Client: The target is an S-protein homolog from Daucus carota subsp. sativus: MASFINHCLPTFLIFFIMFPSSFHSYPILINLTNDTKENLRFSCKSSTHKDLAAQTLLPDDFITWNGDINVPGENEIWLCLLNTTPGNLKGLFALFDAKRDQPRCGPNECFWSARHDGIYLYLKQGMTLQFRWQNWQN

The starting nanobody is: DVQLQASGGGSVQAGGSLRLSCVASQNILIFGPMGWYRQVPGSQRERVALIGYSYTRYAGSVEGRFTISRDNAKNSIYLQMNNLKPEDSAVYYCRAALGQSYWGQGTQVTVSS

Consultant: Every structure and binding effect here is predicted, not measured.

Client: Numbering each chain sequentially, can you tell me whether p.Tyr58Ala/p.Gln100Arg improves the binder's affinity?

Consultant: Yes, predicted affinity improves, and this mutant becomes the reference, our best design so far. Binder position 58, in CDR2, has no lasting target contact before or after. In CDR3, Gln100 grazes target Ile63, whereas Arg100 finds no steady partner, and neighboring Gly99 loses its backbone hydrogen bond to target Gln55. The contacts don't explain the gain, and neither mutation can take sole credit.

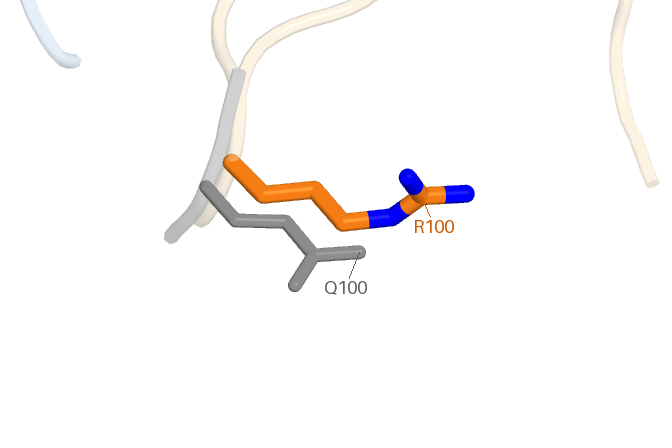
The p.Gln100Arg site, with the old side chain gray and the new one orange; target residues, otherwise blue, are too distant to appear. Dashes in these pictures mark polar contacts in a single prediction; the discussion ignores those that don't recur across predictions.

Client: Does p.Gly32Ala strengthen the binder's hold?

Consultant: No, predicted binding gets much weaker. This CDR1 position only brushes target Leu29 with either residue. The loss comes despite a new salt bridge from binder Arg95 to target Asp61 and a backbone hydrogen bond from binder Ala97 to target Thr64. Perhaps the loop needs a backbone shape that glycine adopts more easily.

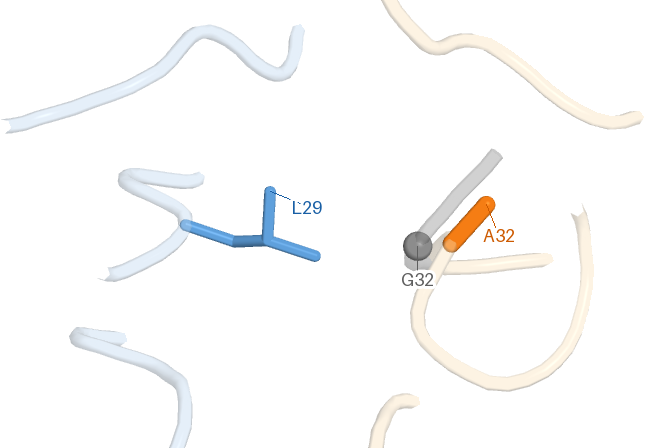
The p.Gly32Ala site beside target Leu29.

Client: What's the verdict on p.Gly35Ser/p.Tyr55Ile?

Consultant: Unfavorable: weaker modelled binding. Ser35 in CDR1 rests against target Phe62, which glycine hardly reaches. In CDR2, Ile55 keeps tyrosine's contacts with target Phe111 and Tyr122 but loses Met127, while binder Tyr53 shifts from target Pro107 to Leu29 and Asn108. A shorter, branched side chain may cover the aromatic patch less well, though either mutation could be responsible.

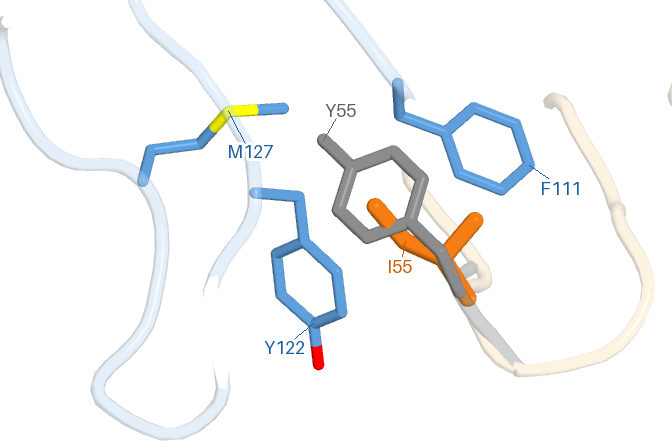
The p.Tyr55Ile site with target Phe111, Tyr122 and Met127.

Client: How does p.Gly52Lys compare with the reference?

Consultant: It probably underperforms by a wide margin. Gly52 in CDR2 lightly touches target Glu109 and Phe111, and the lysine mutant cannot be placed reliably on the target. Although the nearby acid could attract lysine, I infer there is too little room for so long a side chain.

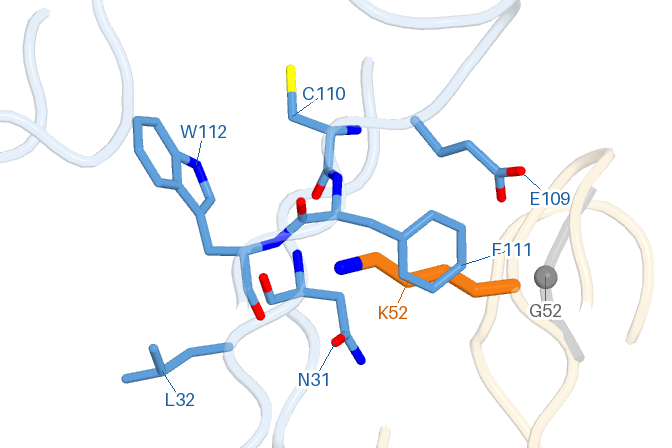
The p.Gly52Lys mutant laid onto the reference pose, with target residues including Asn31, Glu109, Phe111 and Trp112.

Client: Could you tell me whether p.Gly32Glu improves affinity?

Consultant: No, computed affinity drops. Like glycine, binder Glu32 just grazes target Leu29, and neighboring Phe31 gains packing against target Asn108. Glutamate costs less than the smaller alanine, so bulk alone is no explanation. Both results fit a loop that prefers glycine's flexibility.

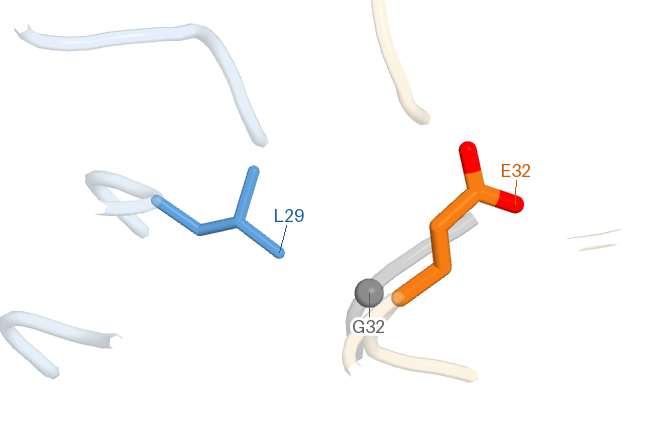
The p.Gly32Glu site beside target Leu29.

Client: Does p.Ser54Lys tighten the hold on the target?

Consultant: No, binding is predicted to weaken. Ser54 in CDR2 makes a backbone hydrogen bond to target Glu109. Lysine loses it and merely skims target Pro107, Glu109 and Tyr122, forming no salt bridge. The larger residue may push the backbone out of bonding position.

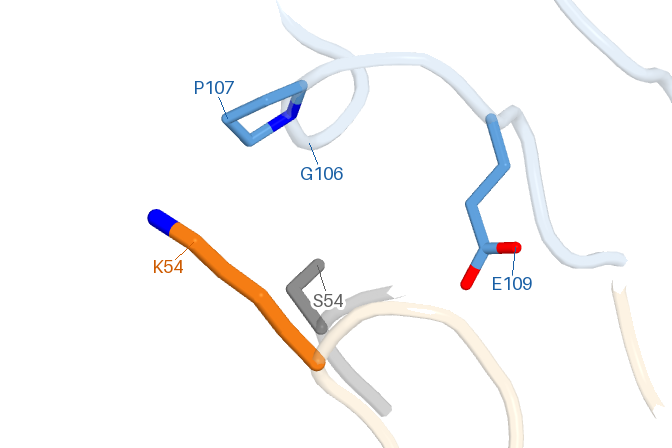
The p.Ser54Lys site with target Gly106, Pro107 and Glu109.

Client: What's the binding verdict on p.Gly35Leu/p.Tyr53Leu?

Consultant: Unfavorable: far weaker predicted binding. In the reference, binder Gly35 sits near target Phe62, while binder Tyr53 lies against target Pro107 and Glu109 and hydrogen-bonds to the latter through its backbone. The mutant has no dependable bound arrangement. Crowding at 35 and losing the flat ring at 53 are both plausible causes.

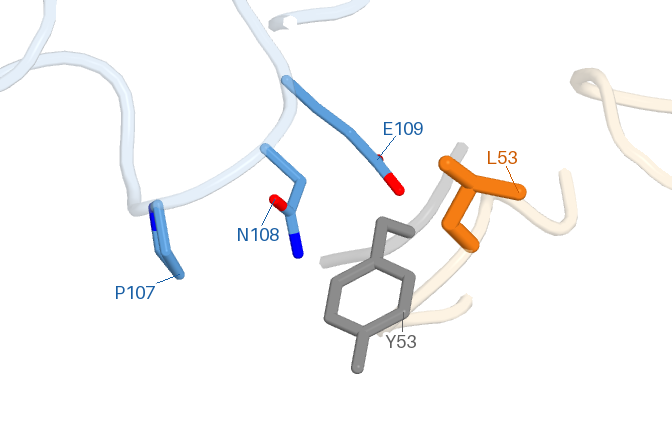
The p.Tyr53Leu site with target Pro107, Asn108 and Glu109.

Client: Evaluate p.Gly32Glu/p.Arg95Asn against the reference.

Consultant: It probably falls far short. Arg95 in CDR3 lies along target Asp61 and hydrogen-bonds to the backbone of target Phe62; the mutant's placement is too uncertain to assign contacts. Since p.Gly32Glu alone does less harm, the second mutation seems to add damage, perhaps because short, neutral asparagine lacks arginine's reach and charge.

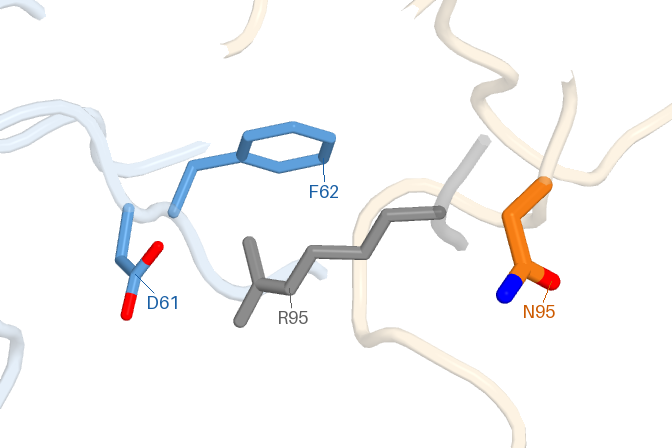
The p.Arg95Asn site with target Asp61 and Phe62.

Client: Can you say whether p.Pro33Ala improves affinity?

Consultant: Yes, predicted affinity improves, making this the new reference. Pro33 in CDR1 touches target Asn31, Phe62, Thr64 and Phe111, and alanine keeps only Phe111. However, binder Tyr53 trades target Pro107 for Leu29 and Asn108, and binder Tyr55 gains a backbone hydrogen bond to target Glu109. Removing the rigid proline ring may let the adjacent CDR2 settle better, outweighing the lost packing.

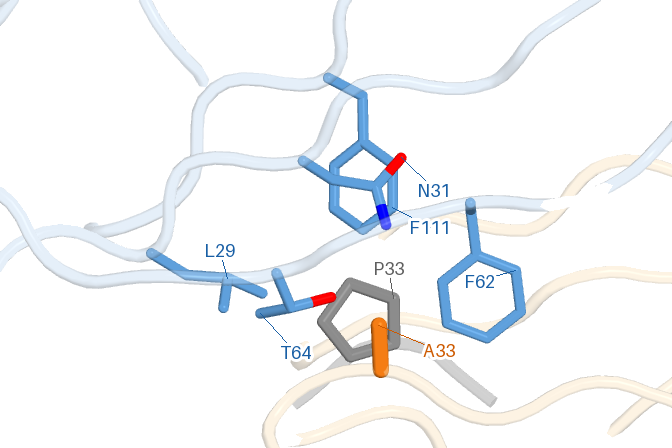
The p.Pro33Ala site with target Leu29, Asn31, Phe62, Thr64 and Phe111.

Client: Does p.Tyr53Gly/p.Tyr55Lys strengthen binding?

Consultant: No, modelled binding gets much weaker. Binder Gly53 keeps the backbone bond to target Glu109 but gives up all of tyrosine's packing. Binder Lys55 still meets target Phe111 and Tyr122, yet loses Met127 and its own bond to Glu109. Binder Ala33 also leaves target Phe111, though Arg95 gains contact with target Asp61. Removing both rings probably strips CDR2 of much of its fit, but their shares cannot be separated.

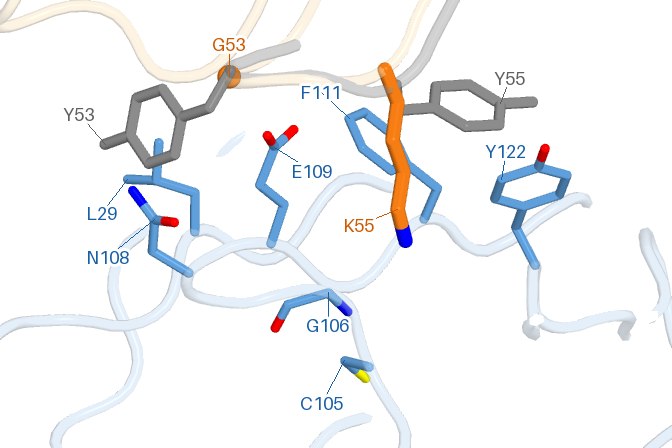
The p.Tyr53Gly/p.Tyr55Lys sites with target residues including Leu29, Asn108, Glu109, Phe111 and Tyr122.

Client: What's the verdict on p.Ala97Ser?

Consultant: Favorable: stronger predicted binding, so it joins the reference. Ser97 in CDR3 keeps alanine's contact with target Phe62, adds Ile63, and hydrogen-bonds to the backbone of Thr64. A small hydroxyl seems well suited to the polar backbone of this target strand. In CDR1, Ala33 now meets target Thr64, and Phe31 gains packing against target Pro27 and a backbone bond to target Asn66.

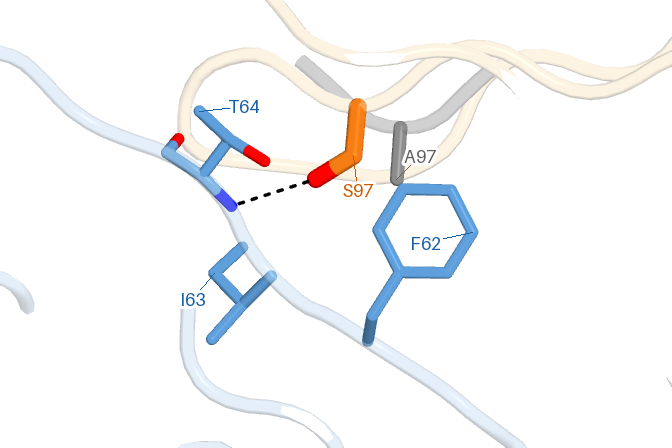
The p.Ala97Ser site with target Phe62, Ile63 and Thr64.

Client: How does p.Tyr55Asp fare against that reference?

Consultant: It probably underperforms badly. Binder Asp55 retains the backbone bond to target Glu109 and contact with Phe111, but loses Tyr122 and brings a negative charge close to Glu109. Repulsion and reduced nonpolar packing are likely causes. Binder Phe31 also loses its new contacts, and framework Tyr37 no longer rests on target Asp60.

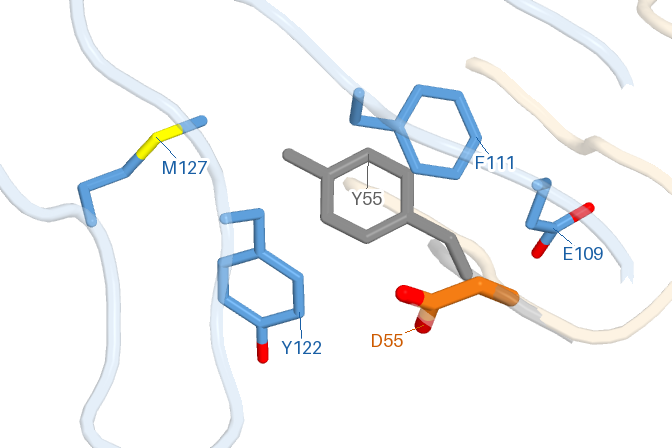
The p.Tyr55Asp site with target Glu109, Phe111, Tyr122 and Met127.

Client: Could you tell me whether p.Phe31Ser/p.Tyr55Met improves affinity?

Consultant: No, predicted affinity is about steady, and the reference stays. Binder Ser31 loses the ring's contact with target Pro27 but keeps the backbone bond to Asn66. Binder Met55 reproduces tyrosine's packing against target Phe111 and Tyr122 and its backbone bond to Glu109. Flexible, nonpolar methionine appears a reasonable substitute, although the two mutations could be offsetting each other.

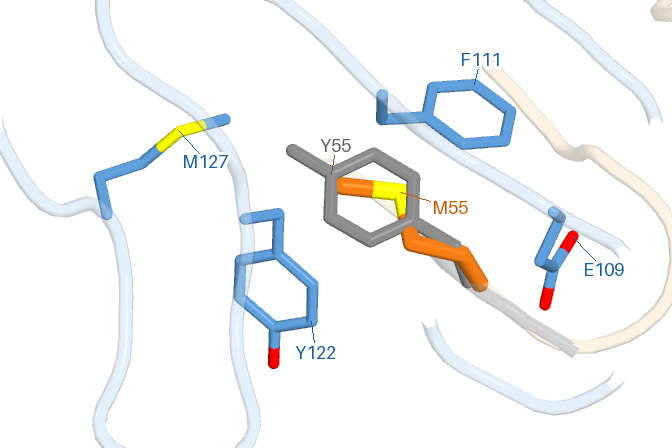
The p.Tyr55Met site with target Glu109, Phe111, Tyr122 and Met127.

Client: Does p.Tyr55Arg strengthen the hold?

Consultant: No, computed binding gets far weaker. Binder Arg55 keeps tyrosine's contacts with target Glu109, Phe111 and Tyr122. Binder Tyr53 loses target Tyr26, while binder Arg95 gains a salt bridge to target Asp61. Those changes hardly explain so large a drop. Since aspartate also does poorly, this largely nonpolar patch may disfavor either charge.

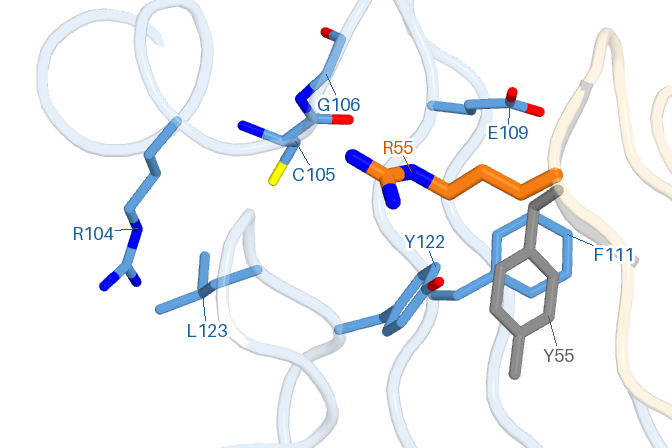
The p.Tyr55Arg site with target residues including Arg104, Glu109, Phe111 and Tyr122.

Client: What's the binding verdict on p.Gly52Ser/p.Tyr55Trp?

Consultant: Unfavorable: much weaker predicted binding. Binder Gly52 brushes target Leu29, Glu109 and Phe111, whereas serine brushes only Glu109. Binder Trp55 still lies against target Phe111 and Tyr122 but loses the backbone bond to Glu109, and CDR1 loses contacts with target Pro27, Thr64 and Asn66. Extra bulk at either position may unseat the loops.

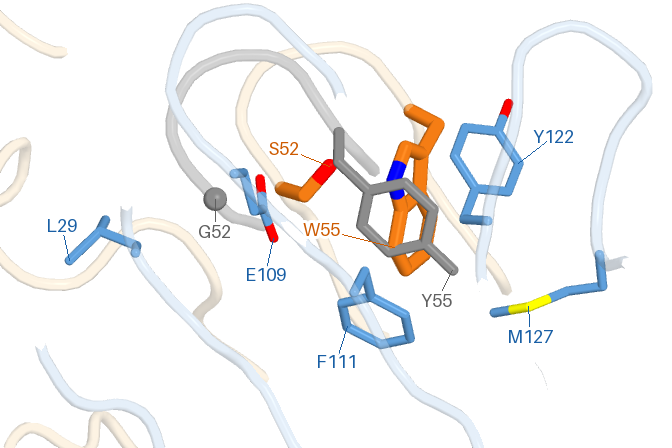
The p.Gly52Ser/p.Tyr55Trp sites with target Leu29, Glu109, Phe111, Tyr122 and Met127.

Client: Which design comes out best overall?

Consultant: The one carrying p.Pro33Ala/p.Tyr58Ala/p.Ala97Ser/p.Gln100Arg, which is predicted to bind far better than the start, with a confidently modelled interface: DVQLQASGGGSVQAGGSLRLSCVASQNILIFGAMGWYRQVPGSQRERVALIGYSYTRAAGSVEGRFTISRDNAKNSIYLQMNNLKPEDSAVYYCRASLGRSYWGQGTQVTVSS

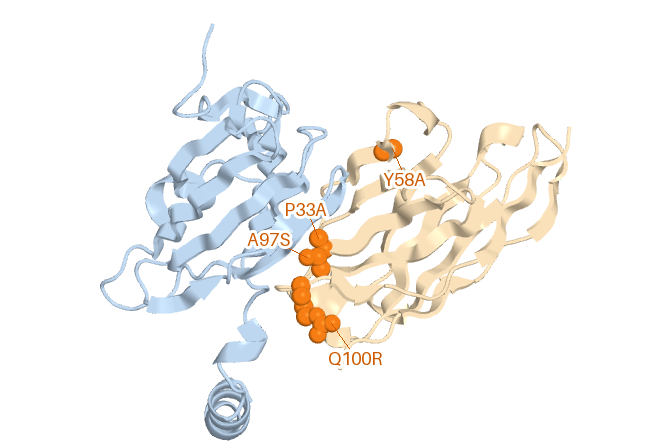
The final complex, with the target pale blue, the binder pale orange and side chains that differ from the start as orange spheres.

Client: What does this target want from a binder?

Consultant: The predictions favor a hold on two areas. Along target Asp60 to Thr64, binder Tyr37, Leu50, Arg95 and Ser97 surround target Phe62, while binder Tyr37, Arg47, Arg95, Ser97 and Gly99 hydrogen-bond to the strand's backbone. A small hydroxyl suits 97, and a long arginine appears to suit 95. Binder Arg47 and Arg57 also form salt bridges with target Asp35, though no mutant tests them.

Around target Glu109, Phe111 and Tyr122, the predictions favor backbone hydrogen bonds from binder positions 53 to 55, with tyrosine at 53, serine at 54 and tyrosine, or possibly methionine, at 55. They prefer alanine to proline at 33 and glycine at 32 and 52. They argue against lysine at 52 or 54, either charge at 55 and, less certainly, replacing Gly35.